Q: The target is the MRH domain of autophagy-related protein 27 from Meyerozyma guilliermondii.

Target sequence: LDCSAKDLDSYNFALLQGTHAVESVKDTPPSTTKTTWYFGICESVSSKKAPACPKNVDICGVTEVKVDKDYIVTQVVGFNSNLEKKYTPVESKNENGIKISYKGANWGSSLVNAEVYYICAEDKDGDDTFTVESWDDEMLFAQVKSKAACVT

Starting minibinder: GEEKAVILDAEKNEDGEYVPTEVYKQEVPEEVYEEAKELTKELAEEMDRLGIRKEAYYERTLPSGVEAMVWLNPSKNNPNLIRAVVIVRL

Here is the predicted structure of the unmutated complex.
Amino acid sequence: LDCSAKDLDSYNFALLQGTHAVESVKDTPPSTTKTTWYFGICESVSSKKAPACPKNVDICGVTEVKVDKDYIVTQVVGFNSNLEKKYTPVESKNENGIKISYKGANWGSSLVNAEVYYICAEDKDGDDTFTVESWDDEMLFAQVKSKAACVT
Amino acid sequence: GEEKAVILDAEKNEDGEYVPTEVYKQEVPEEVYEEAKELTKELAEEMDRLGIRKEAYYERTLPSGVEAMVWLNPSKNNPNLIRAVVIVRL
């Protein structure tokens, strides 16, 4: 994610600089499926942390099916850094921050979308929290709770 | 054996036939790949005929004798599209 974007000027996204990873697991009987979501903030997703991901992506999801002892990659969704992003201020009850929306990443015949909610956590003095709220193979909803998302 | 992934999108055409196209595959013999496509077409058409619109799992022995595990996942946004995750044991 380009942290120099004008839409981010009111925030302090430099506090999130790096590549972050979040796992989600679902049952796909008789096996399980694991998706690891990588977020590159103020950088593209690191090739060292995410070797299966294409270069120059803001977000990458790597899906694996467990077969016996092995995990077999069955999907790689990359949101290219050049995709047009929509920046929308978050205004709900007691939550403030910014939503960044991605449309039209490809995986086969499907278009895949993402919405990442960056929520201000002003009273937080610990680590930032990255969560995947849902992933249905076509739409990613993710949330980041951080001081980085507070208006400065 | 050695497990290999073949990922196919099976899309229903105007004649009601499902046509599988490659999304991703690991290196597999051409015969096994073609058998995986034919199996995917058959299973997608059976799911459609039975009105099954949820994830389904199948195990089959391909004509070549290769064992296959198949997950079929209907698209939520395109009612004519079923994605197949095919794992073959070579």

A: All structures and binding outcomes discussed here are computed predictions, not measurements.

Q: Does Y24L in the binder improve binding to the target?

A: No, a large regression is predicted. Y24, on strand 2, rests against target W107, and with leucine no reliable binding pose emerges. The aromatic contact may matter in this particular sequence.

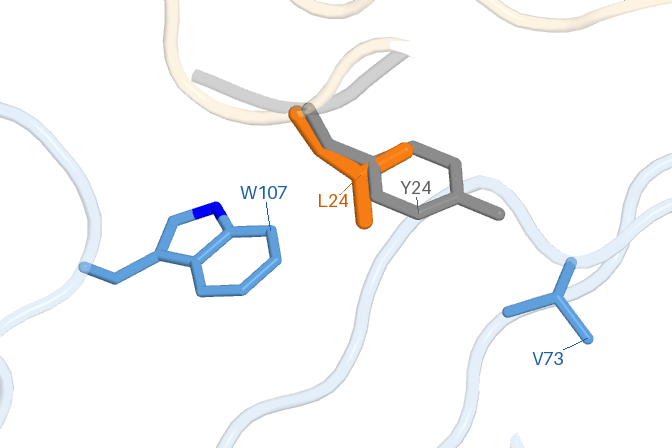
Y24L near target V73 and W107, with the old side chain gray, the new one orange and target residues blue. The close-ups each come from a single predicted structure, whose polar contacts are dashed; the text follows the consensus of the predictions, so the two can differ.

Q: Does M69H/W71L hurt or help?

A: It hurts predicted binding badly, leaving no trustworthy pose. On the parent's strand 4, M69 touches target V67, while W71 lies against target P30 and V65 and hydrogen-bonds to the target backbone at T28 and P29. Leucine's side chain cannot make those bonds, though either substitution could be responsible.

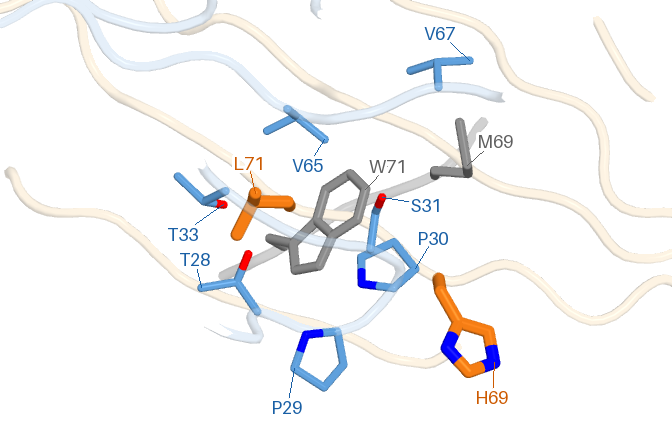
W71L and M69H with target T28, P29, P30, V65 and V67.

Q: What's the likely effect of V23W/R89K?

A: Likely a large loss, with no clear placement of the binder. V23 sits against target W107 and G108, and R89 forms a salt bridge with target D68. Tryptophan may be too bulky, or lysine too short despite keeping the charge.

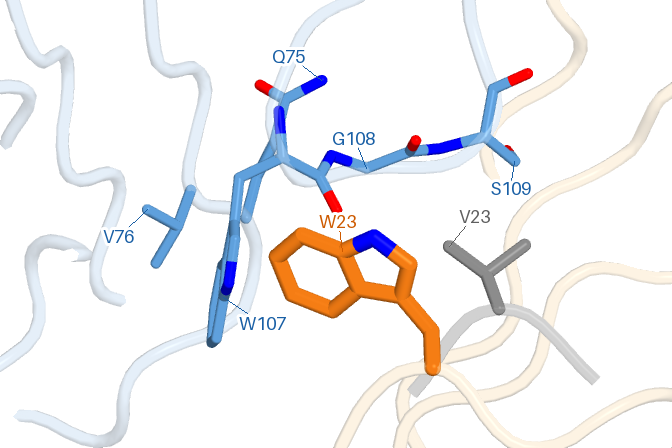
V23W with target V76, W107 and G108.

Q: I'm thinking about E3L. Worth it?

A: Probably, yes. A gain is predicted, and this becomes the parent. On strand 1, E3 touches target V67 and I72 but brings its negative charge near target D68 and D70. Leucine keeps the hydrophobic contacts and presumably relieves that repulsion. Binder I87 also picks up target V65.

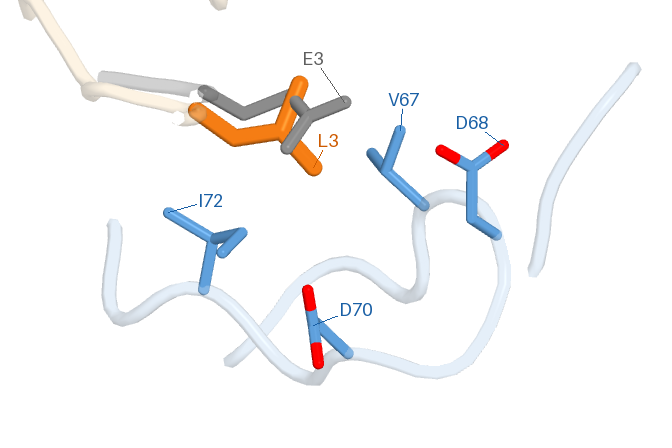
E3L with target V67, D68, D70 and I72.

Q: Does V23F/L81Y/V85I/R89Y reduce affinity?

A: Yes, predicted affinity drops sharply, and the pose is uncertain. Three side chains grow where the parent already meets the target: V23 at target W107 and G108, L81 at target S109, and V85 at target T74. R89Y also removes the charge facing target D68. Crowding and the lost bridge are both plausible causes.

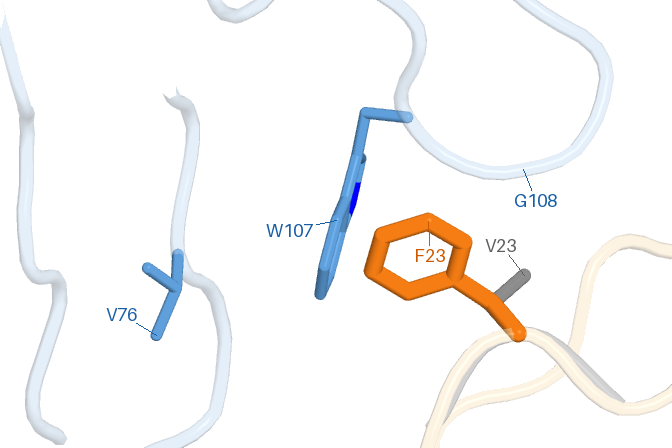
V23F laid onto the parent's pose, with target V76, W107 and G108.

Q: Is L3V/A5K/E55P/K76M an improvement?

A: No, it is modelled as a large regression, without a dependable pose. L3V shortens the side chain covering target V67 and I72. The other three positions only graze the target, although lysine adds bulk and charge near target I72 and T74, and proline constrains a binder loop. Their effects can't be separated.

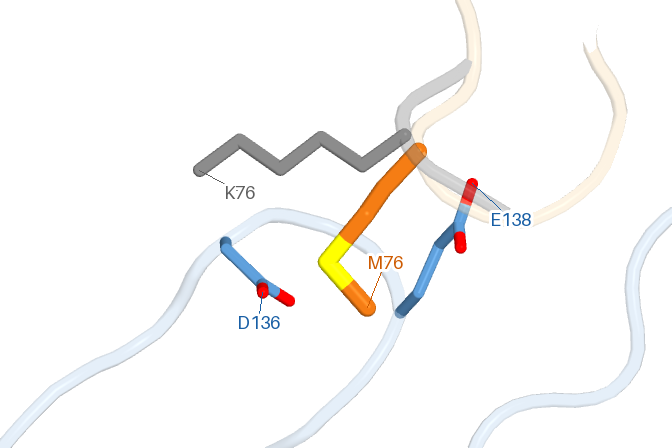
K76M laid onto the parent's pose, with target D136 and E138.

Q: Does I87P help or hurt?

A: It hurts severely in the prediction, and no convincing complex forms. I87, on strand 5, covers target V65, V67 and I72. Proline offers less hydrophobic reach and lacks a backbone NH, so it probably disturbs the strand too.

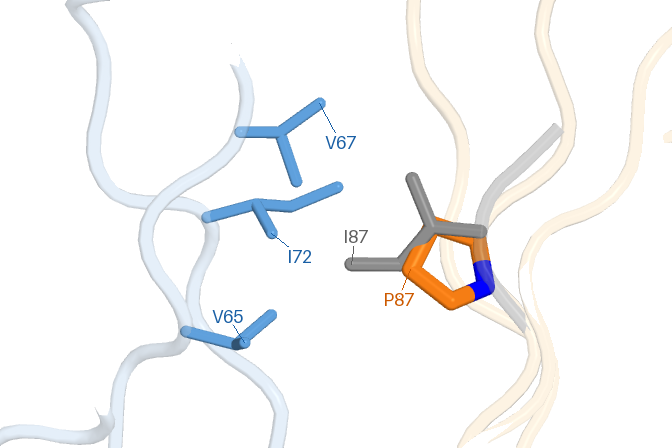
I87P with target V65, V67 and I72.

Q: What should I expect from D9I/S75H/R83M/R89H?

A: Expect a large loss, with the pose unresolved. In the parent, D9 hydrogen-bonds to target S109, S75 to target E138, and R83 to the backbone of target W107, while R89 pairs with target D68. Replacing all these polar partners together probably costs too much.

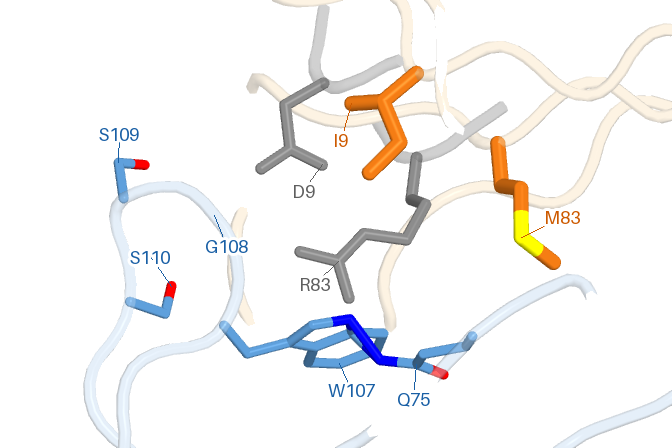
R83M and D9I with target Q75, W107 and S109.

Q: Is K76R worth making?

A: Not for binding; no real change is expected, so the parent stays. This loop lysine only brushes target D136 and E138, and arginine, equally positive, only brushes target D136.

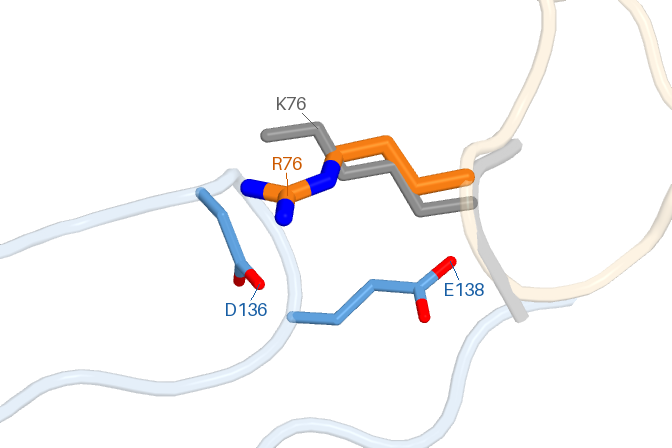
K76R with target D136 and E138.

Q: Does R89L lower affinity?

A: Yes, predicted affinity falls a long way. The salt bridge to target D68 disappears, and leucine finds no lasting partner. The binder shifts, and its W71 loses target P30, suggesting that the bridge helps hold the whole arrangement in place.

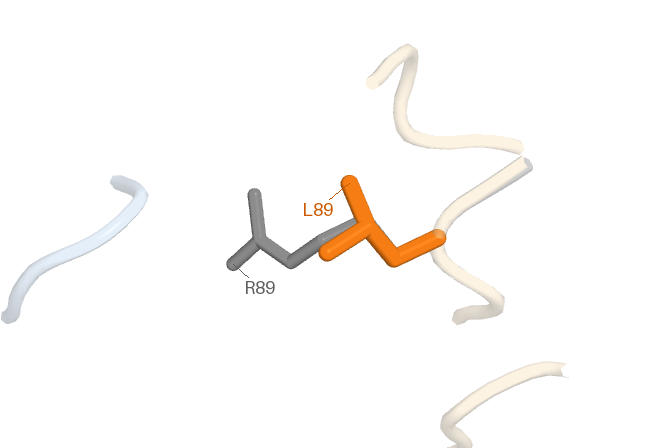
R89L with the parent laid onto the new pose and no target residue close enough to draw.

Q: Does Y24L/R83T improve binding?

A: Yes, an improvement is predicted, making this the parent. L24 still touches target W107. T83 gives up arginine's packing and backbone hydrogen bond at target W107 and merely skims target S110, while binder E55 gains a salt bridge with target K26.

Y24L fares badly in the first step, so its effect appears to depend on context, which now includes both E3L and R83T. The contacts don't clearly explain the reversal.

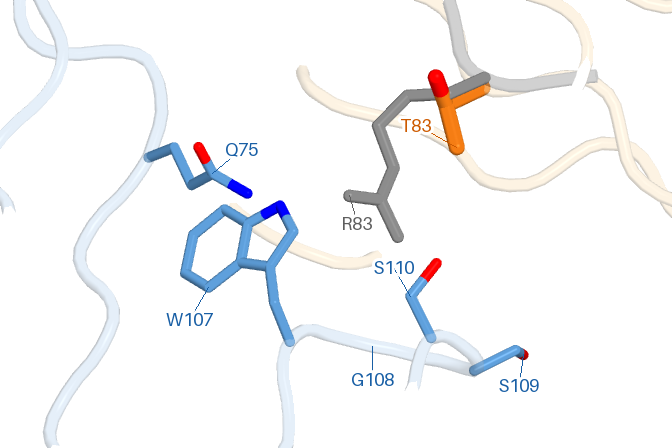
R83T with target Q75, W107 and S110.

Q: Would R89M hurt or help?

A: It hurts computed binding greatly. The binder adopts a different pose, with methionine against target P30 in place of arginine's bridge to target D68. As with leucine, an uncharged side chain seems unable to anchor this position.

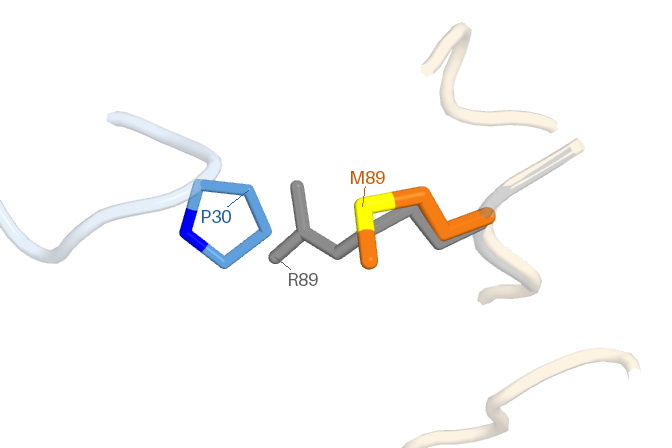
R89M and target P30, with the parent laid onto the new pose.

Q: What is I7T/E55R/M69Q/T83R likely to do?

A: A gain is predicted, and all four substitutions carry forward. Where I7 simply leans on target T74, T7 hydrogen-bonds to that residue's backbone and touches target Q75. The restored R83 hydrogen-bonds to target Q75 and regains its packing and backbone bond at target W107. Binder A5 and L24 now meet target T74.

There are apparent costs. R55 touches target T28 but puts like charge beside target K26, where E55 makes a salt bridge. Q69 barely reaches methionine's partner, target V67, and binder V23 leaves target W107 and G108. Binder D9 trades a hydrogen bond for packing at target S109. The new polar contacts may outweigh all this, but no single substitution can take the credit.

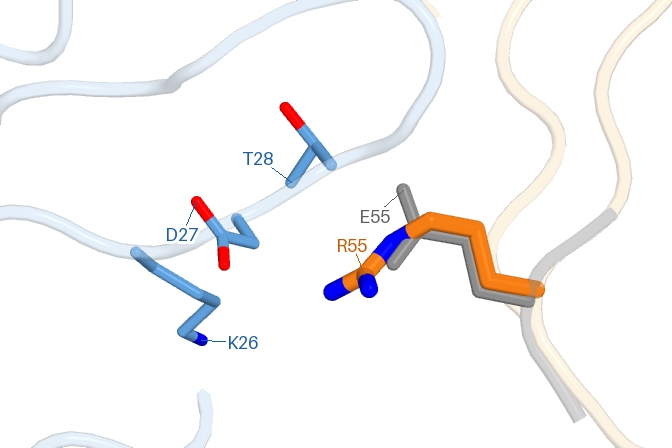
E55R with target K26, D27 and T28.

Q: How about D9Y/E11D/L24I/Q26K? Worth it?

A: Probably not; binding is predicted to fall. Y9 lies against target S109 and L111 but lacks aspartate's bond to the target S109 backbone. K26 loses glutamine's bond to the target V73 backbone, I24 keeps target T74 but not Q75, and D11 loses a faint touch on target S109.

The binder's K76 and N77 also lose bonds to target D136 and E138. New contacts, including a bridge from binder R83 to target D137, apparently don't compensate.

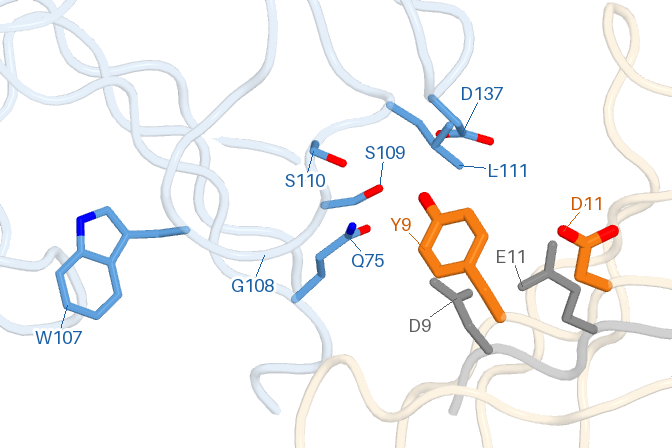
D9Y and E11D with target S109, L111 and D137.

Q: Does L3H/A5L reduce affinity?

A: Yes, by a large predicted margin. H3 touches target V67 and D68 instead of V67 and I72, while L5 keeps alanine's contact with target T74. Binder D9 and V23 recover earlier contacts, but binder L24, Q26 and W71 lose target Q75, V73 and S31, respectively. Histidine may suit the hydrophobic patch poorly, or the larger L5 may displace its neighbours.

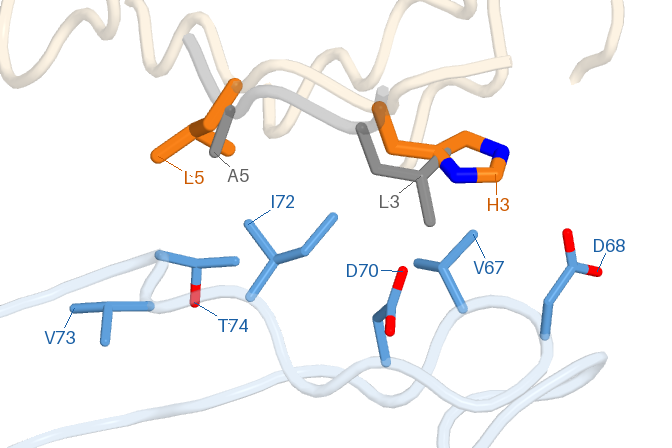
L3H and A5L with target V67, D68, I72 and T74.

Q: Is Y57L/W71F/K76N/N77H an improvement?

A: No, a regression is predicted. L57 still meets target P30, and H77 keeps a side-chain bond to target E138, though its backbone bond goes. F71 retains target S31 and V65 but loses target P30 and the bond to the target T28 backbone. N76 loses lysine's links to target D136 and E138.

Binder S75 and R83 also shed hydrogen bonds, and I87 leaves target T74. A thinner polar network is a plausible cause.

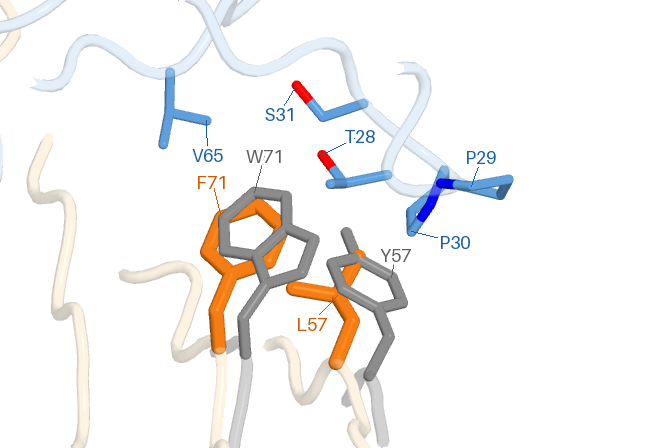
W71F and Y57L with target T28, P30, S31 and V65.

Q: Which design is best overall?

A: The one from step 13, carrying E3L/I7T/Y24L/E55R/M69Q relative to the start. Its predicted binding is far better, and its interface is modelled with confidence.

Final sequence: GELKAVTLDAEKNEDGEYVPTEVLKQEVPEEVYEEAKELTKELAEEMDRLGIRKRAYYERTLPSGVEAQVWLNPSKNNPNLIRAVVIVRL

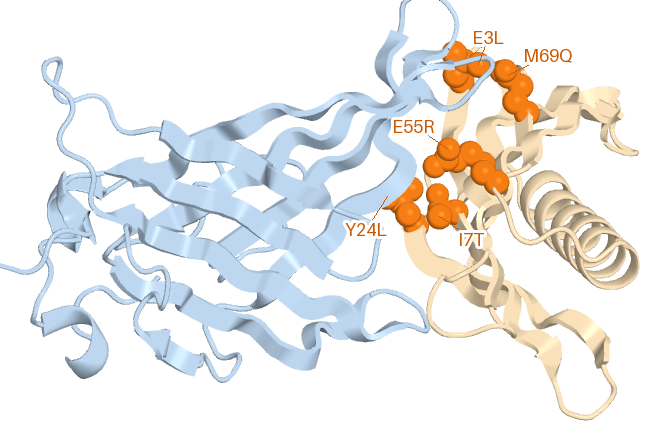
The final complex, with the target pale blue, the binder pale orange and side chains that differ from the start as orange spheres.

Q: What does this target want from a binder?

A: The predictions favor hydrophobic side chains, binder L3 and I87, over the target's V65, V67 and I72 patch, with arginine at binder position 89 bridging to target D68. They also favor a design that hydrogen-bonds to the target's backbone: binder T7, D9, Q26, W71 and R83 reach target T74, S109, V73, T28 and W107, respectively. The binder's polar loop, S75 to N77, engages target D136 and E138. Support for these hydrogen bonds comes from combined substitutions, and position 83 also tolerates threonine in one setting.

The predictions argue against negative charge at binder position 3, proline at 87 and uncharged replacements at 89. Bulky aromatics at 23 appear only in poor variants, though never alone, and leucine at 24 depends on the surrounding sequence.